Mutating a nanobody against 7,8-dihydroneopterin aldolase

The target is bacterial 7,8-dihydroneopterin aldolase, an enzyme of folate biosynthesis. The site is a mostly helical surface, rich in acidic side chains and bordered by loops.

Target sequence: MSVKGDRITLSNMVFYGYHGVFEGEKELGQRFEVDVELHMSLLVPGQTDDLEQSVNYVDVYTIVQDIVQERTYNLIEAVAENIAGEILSAYSVDYVVVRVRKPSVPMGGVIDHVEVEITRHSRG

Starting nanobody: QVQLQESGGGLVQAGGSLRLSCAASGRDDSVRAMGWFRQAPGKEREFVAAIYSIASYTNYADSVKGRFTISRDNAKNTVYLQMNSLKPEDTAVYYCAAGQFLSRRGKADYWGQGTQVTVSS

Here is the predicted structure of the unmutated complex.
Amino acid sequence: MSVKGDRITLSNMVFYGYHGVFEGEKELGQRFEVDVELHMSLLVPGQTDDLEQSVNYVDVYTIVQDIVQERTYNLIEAVAENIAGEILSAYSVDYVVVRVRKPSVPMGGVIDHVEVEITRHSRG
Amino acid sequence: QVQLQESGGGLVQAGGSLRLSCAASGRDDSVRAMGWFRQAPGKEREFVAAIYSIASYTNYADSVKGRFTISRDNAKNTVYLQMNSLKPEDTAVYYCAAGQFLSRRGKADYWGQGTQVTVSS
């Protein structure tokens, strides 16, 4: 039985990546910032002190790092979607929230960043 | 320092199967991933598959997804690539690689010498 509101949050993971529709973005790259929320009950792992009842967030960090740093997509929506998909494939969570921020925007520096946020639920 | 030795390459007919092995020797505690790249004549080396020890995370190039399976035997420090439904375009030298990350752009810390896989029609 899940406890509402429980989650593990990995905040502001920063990687250098080559995502974007413009050739300059694909060649030069830029910093990307990612948040991941794993929405799941933490009651059992909290009671047992047993990592196997939870999610190892080092593993989640590694997945995010691989996708952002080592893959190339045109849209940060695709980056977020792939992060969510891999996490849901690898772990039994209720749902995941993924935020991807792209701070270098070719609009003259009037904006701090563009952020995509998605929520994806497990199949079960 | 890590040394990688591939085995299991050879000649196989289209539709057939091969299993590649990569035995790692030596030690480098920063190694978190092992996997395979391949290079056909006149082409750039391309990513095939990777397995990460800490994350239990695997990923595959789109061209091999559903046909190839990467696995690891931690007791033997050996990584396997089971290649099924082989096609002539899978013909290449297959290189085992290891490192903290395996870049789809060809970055790895250690490389094997390669093993030839030839798929004939």

All structures and outcomes here come from computer prediction, not from experiment. Numbering runs sequentially along each chain, without an antibody scheme. Each candidate is built from and compared with the reference, meaning the best design so far.

Initially, the binder's CDR2 rests Tyr52 on target Thr62, Ile54 on target Asp59, and Tyr57 across target Ile63, Asp66 and Glu86. CDR3 reaches target Tyr18, Gln65, Glu70 and Arg71.

After Y52F, N59L and F101L, the binder is predicted to bind more loosely. Binder Asn59 hydrogen-bonds to target Asp66, which a leucine side chain cannot do, and Phe101 lies against target Gln65. The candidate cannot be placed reliably, so its new contacts are unknown.

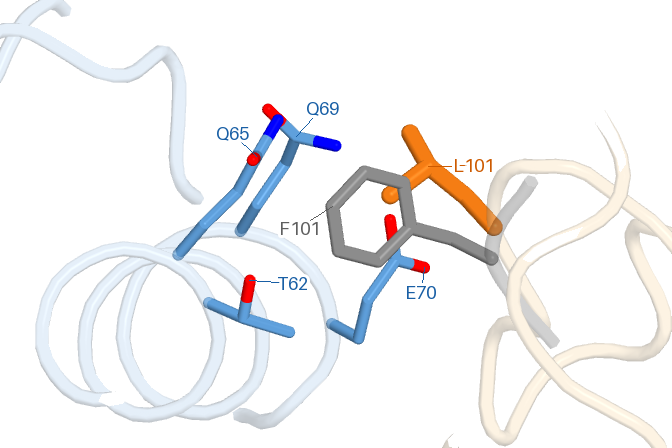
F101L overlaid on the reference pose near target Gln65 and Glu70, with the old side chain gray, the new one orange and target residues blue. Here and below, any dashes link polar atoms that lie close in one sampled model; the text counts only contacts that most of the models share.

Predicted binding after Y52R, I54Y and N59V is worse than the reference's. These mutations replace the side chains meeting target Thr62, Asp59 and Asp66 all at once. No dependable arrangement emerges to show which matters.

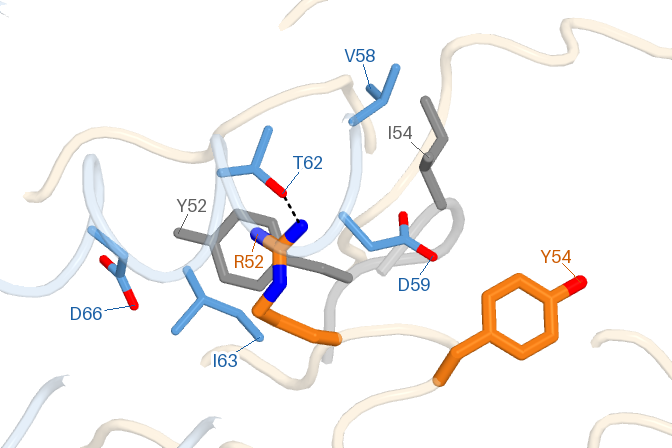
Y52R and I54Y beside target Asp59, Thr62 and Asp66.

With S103G and R104D included, the binder is expected to outbind the reference by a wide margin. Binder Arg104 sits close to target Arg71, positive against positive. Asp104 instead rests against that arginine in a salt bridge, pairs its backbone with that of target Glu70, and hydrogen-bonds to the backbone of target Thr72. Gly103 gives up serine's hydrogen bond to target Glu70, but elsewhere binder Phe47 and the Leu102 backbone engage target Arg71, and Tyr52 settles against target Asp66. Turning repulsion into attraction is the likeliest explanation, although the two mutations are not separated here. Both carry forward.

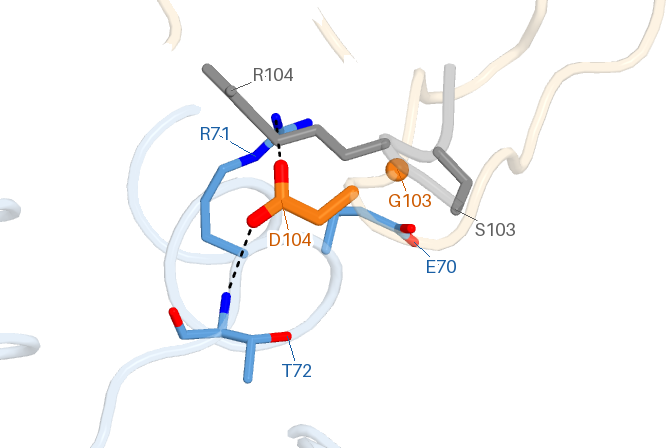
R104D and S103G with target Glu70, Arg71 and Thr72.

After Y52W, N59V and G103S, the binder is predicted to bind tighter. Trp52 still covers target Thr62 and Asp66, without tyrosine's hydrogen bond to the latter. Val59 trades a hydrogen bond to target Asp66 for contact with target Arg71, whose long side chain offers some nonpolar surface. Ser103 restores the hydrogen bond to target Glu70, while binder Lys107 loses touch with that residue. The gains presumably outweigh the losses, and this candidate becomes the reference.

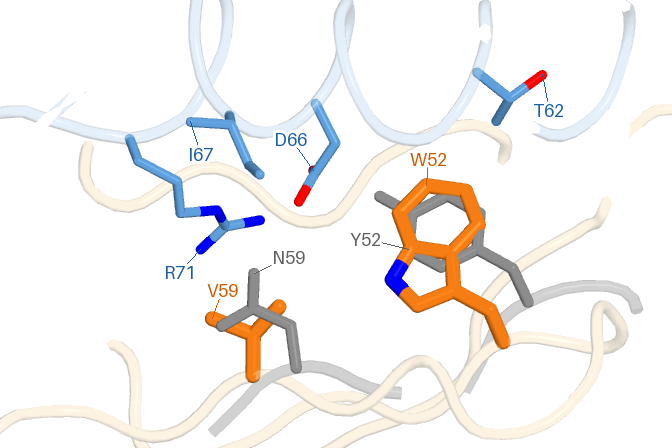
Y52W and N59V near target Thr62, Asp66 and Arg71.

Modelled binding after Y57E, F101Y and S103G is far worse than the reference's. Binder Tyr57 spans target Ile63, Asp66 and Glu86. Glutamate would remove that ring and put negative charge beside two acids, a plausible cause, though there is no trustworthy structure to check.

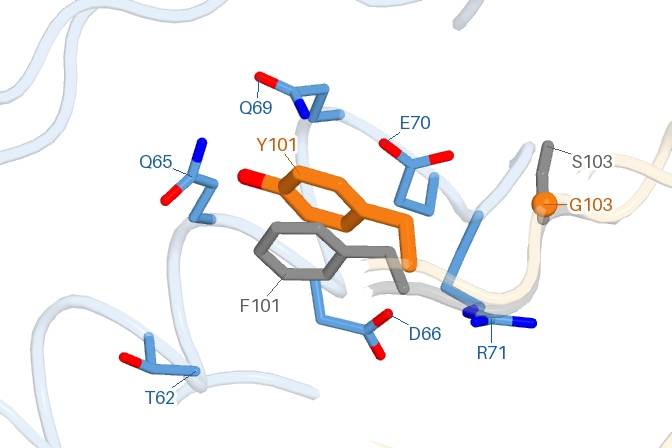
F101Y and S103G overlaid on the reference pose near target Gln65 and Glu70.

Carrying I54R, L102D and S103K, the binder is predicted to underperform the reference badly. In the reference, Ile54 nestles against target Asp59, Thr62 and Ile63, the Leu102 backbone bonds to target Arg71, and Ser103 bonds to target Glu70. With all three charged, the binder finds no convincing placement.

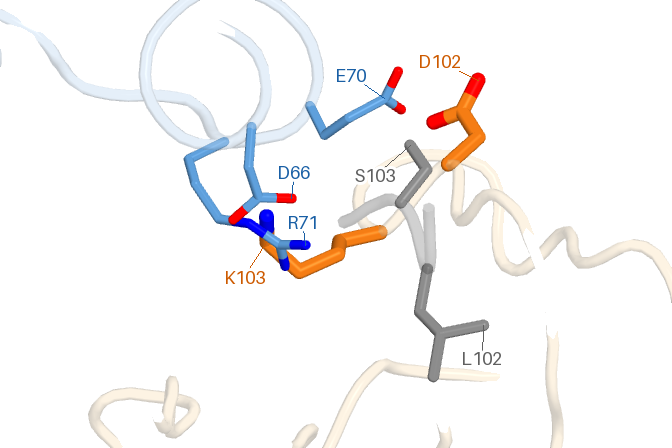
S103K and L102D overlaid on the reference pose near target Glu70 and Arg71.

After F101I, D104R and R105Y, the binder is expected to bind much more loosely. The mutations remove Phe101's ring from target Gln65, Asp66 and Glu70, and replace the arginine touching target Tyr18. The new geometry is uncertain, but Arg104 probably revives the repulsion with target Arg71.

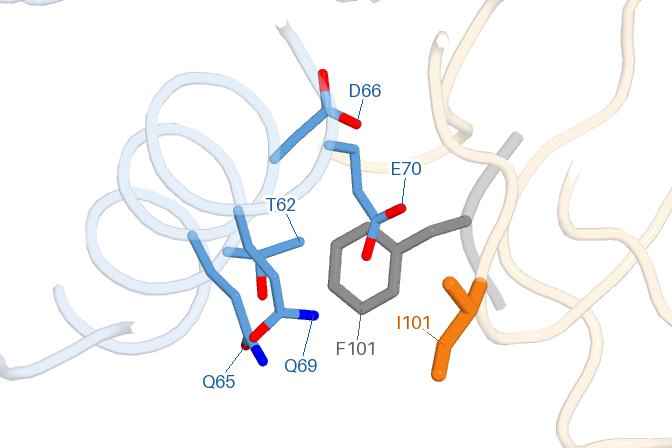
F101I overlaid on the reference pose near target Gln65, Asp66 and Glu70.

Computed binding after I54M and F101S is weaker than the reference's. Met54 only grazes target Asp59, where isoleucine also reaches target Thr62 and Ile63. Ser101 hydrogen-bonds to target Glu70 but leaves target Gln65 and Asp66, and binder Ser103 loses its own bond to that glutamate. The new polar contact apparently cannot repay the lost packing.

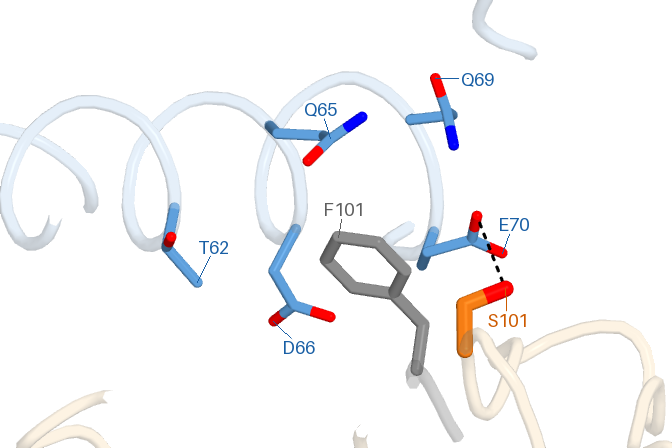
F101S beside target Gln65, Asp66 and Glu70.

With Y57R, V59N and D104P, the binder is expected to fall far short of the reference. Its position is unresolved, but proline cannot form Asp104's salt bridge to target Arg71. Val59, which leans on the same arginine, and the broad Tyr57 ring are replaced too.

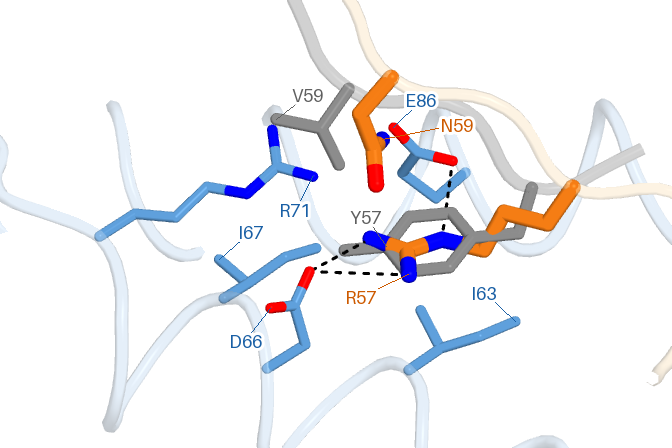
Y57R and V59N near target Asp66, Arg71 and Glu86.

After W52S, Q100L and D104R, the binder is predicted to bind far more weakly. Binder Gln100 has no stable contact to lose, whereas Trp52 covers target Thr62 and Asp66. A much smaller residue there and a positive charge facing target Arg71 are the natural suspects, though no reliable complex confirms either.

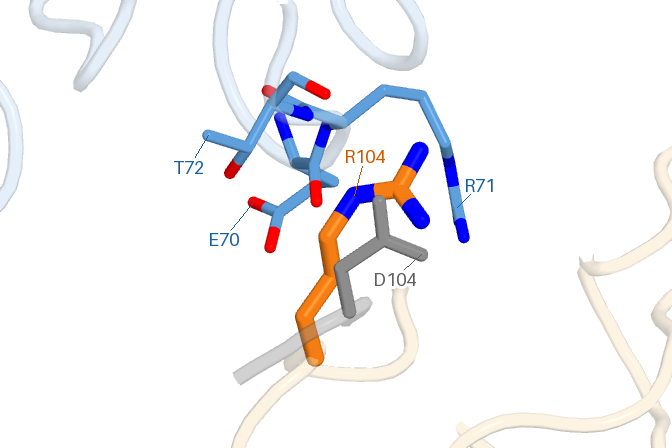
D104R overlaid on the reference pose by target Glu70, Arg71 and Thr72.

Predicted binding after W52S, V59N and D104R is far below the reference's. Binder Val59 and Asp104 both contact target Arg71, and their replacements cannot be located with confidence. Sharing W52S and D104R with the previous candidate strengthens suspicion of that pair without separating them.

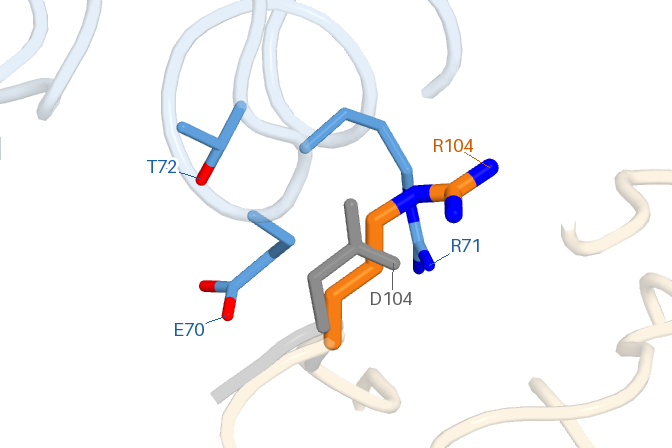
D104R superimposed on the reference pose beside target Arg71 and Thr72.

With W52S, Y57R and V59N, the binder is predicted to underperform the reference. Arg57 touches target Ile63 and forms salt bridges with target Asp66 and Glu86, which looks attractive. However, Ser52 makes no lasting contact and Asn59 only brushes target Arg71. In CDR3, Ser103 loses its bond to target Glu70, and Asp104 gains a hydrogen bond to target Thr72 but loses its salt bridge. New charge pairs do not guarantee a better interface overall.

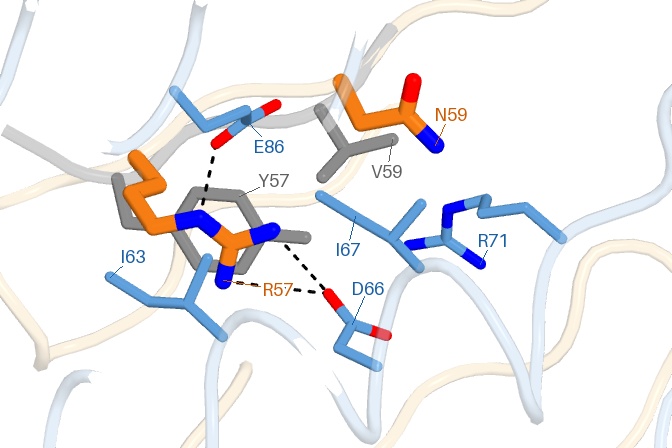
Y57R and V59N with target Ile63, Asp66, Arg71 and Glu86.

After W52Y and D104P, the binder is expected to bind more loosely. Tyr52 hydrogen-bonds to target Asp66 but lacks tryptophan's contact with target Thr62. Pro104 merely skims target Glu70, so aspartate's network with target Glu70, Arg71 and Thr72 is gone. Proline has neither a charge nor a backbone NH, which probably accounts for the decline.

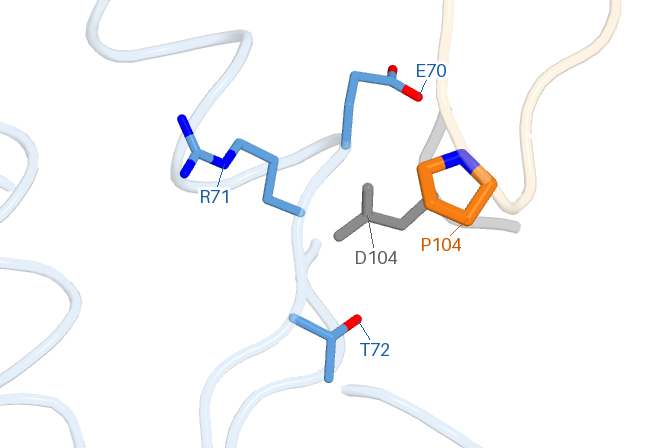
D104P beside target Glu70, Arg71 and Thr72.

Modelled binding after V31T, W52Y and S53W is better than the reference's. Tyr52 again exchanges contact with target Thr62 for a hydrogen bond to target Asp66, so the previous loss looks more like proline's doing. Binder positions 31 and 53 make no consistent target contact before or after, and the contacts do not fully explain the gain. All three mutations carry forward.

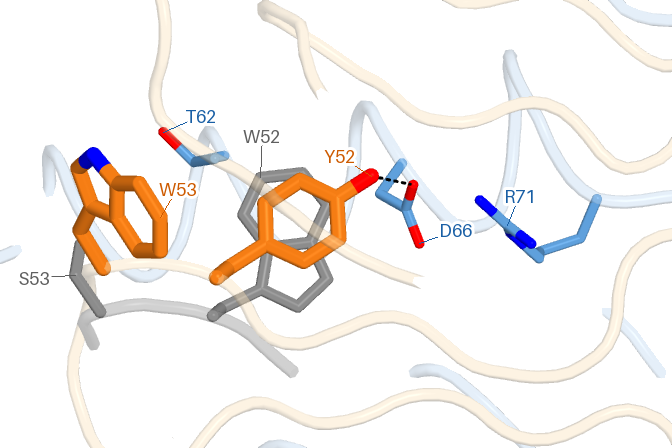
W52Y and S53W with target Thr62, Asp66 and Arg71.

With Y52F, A55I and L102F, the binder is expected to trail the reference by a long way. Phe52 lacks the hydroxyl that bonds to target Asp66. Binder Ala55 just reaches target Asp59, Ala90 and Tyr91, so isoleucine might crowd them, and Phe102 might disturb the backbone bond to target Arg71. Without a credible structure, these remain guesses.

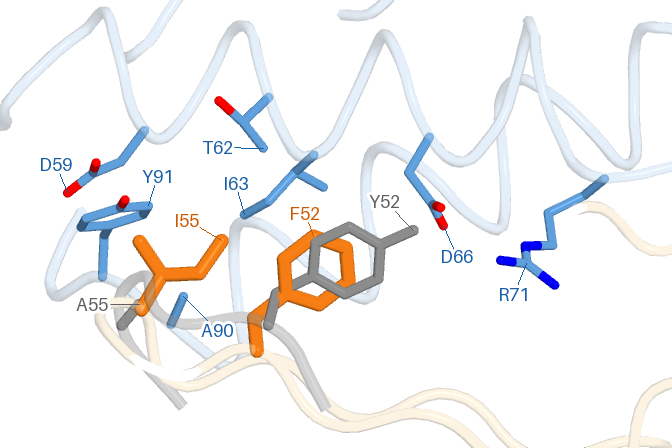
A55I and Y52F near target Asp59, Asp66, Ala90 and Tyr91.

After I54R, Y57R and L102Y, the binder is predicted to bind much more loosely. Binder Ile54 and Tyr57 both lie on target Ile63, and arginines may suit that nonpolar spot poorly despite the surrounding acids. No settled arrangement appears, and the change at binder Leu102 could also contribute.

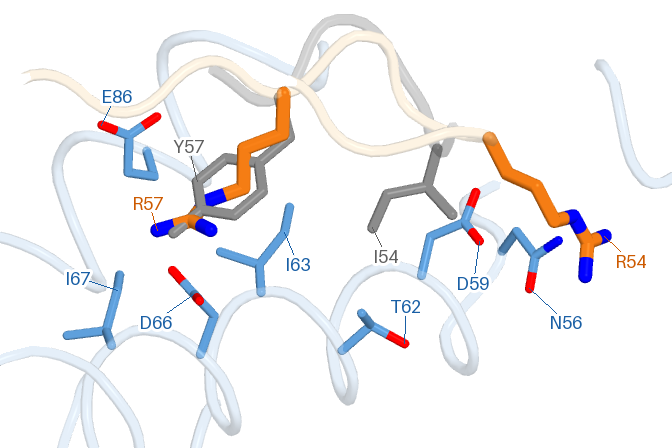
I54R and Y57R overlaid on the reference pose near target Asp59, Ile63 and Glu86.

The best design overall is the candidate that adds V31T, W52Y and S53W. It differs from the start by V31T, S53W, N59V and R104D, since positions 52 and 103 return to their original residues. Its predicted binding is far better than the starting nanobody's, with moderate confidence in the modelled interface.

Final nanobody: QVQLQESGGGLVQAGGSLRLSCAASGRDDSTRAMGWFRQAPGKEREFVAAIYWIASYTVYADSVKGRFTISRDNAKNTVYLQMNSLKPEDTAVYYCAAGQFLSDRGKADYWGQGTQVTVSS

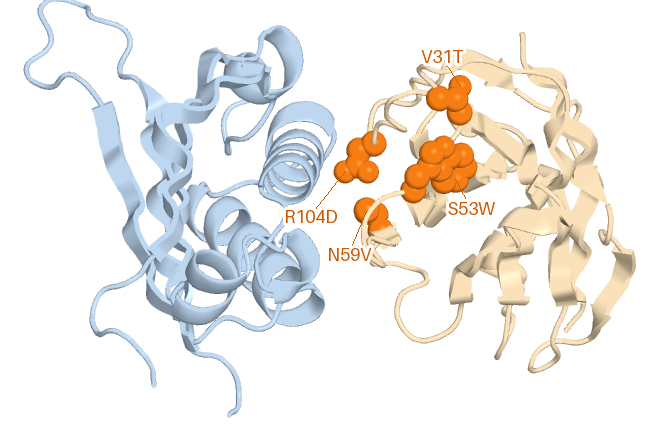
The final complex, with the target pale blue, the binder pale orange and side chains that differ from the start as orange spheres.

The predictions favor a binder that surrounds target Arg71, with Asp104 supplying the opposite charge, Phe47 and Val59 nonpolar contact, and Leu102 a backbone hydrogen bond. Along the helices, they favor a branched hydrophobic Ile54 and aromatic rings at binder positions 52, 57 and 101, with tyrosines bonding to target Asp66. A small Ser103 bonds to target Glu70, and Arg105 rests on target Tyr18. Binder Thr31 and Trp53 belong to the best combination, though their roles are unclear.

The predictions disfavor candidates with arginine or proline at binder position 104, serine in place of the rings at 52 or 101, or charges at 54 and 57. Because the mutations come in groups, these preferences are inferences. Acidic as this site is, the modelled results favor keeping the packing and pairing with its arginine over adding positive charge.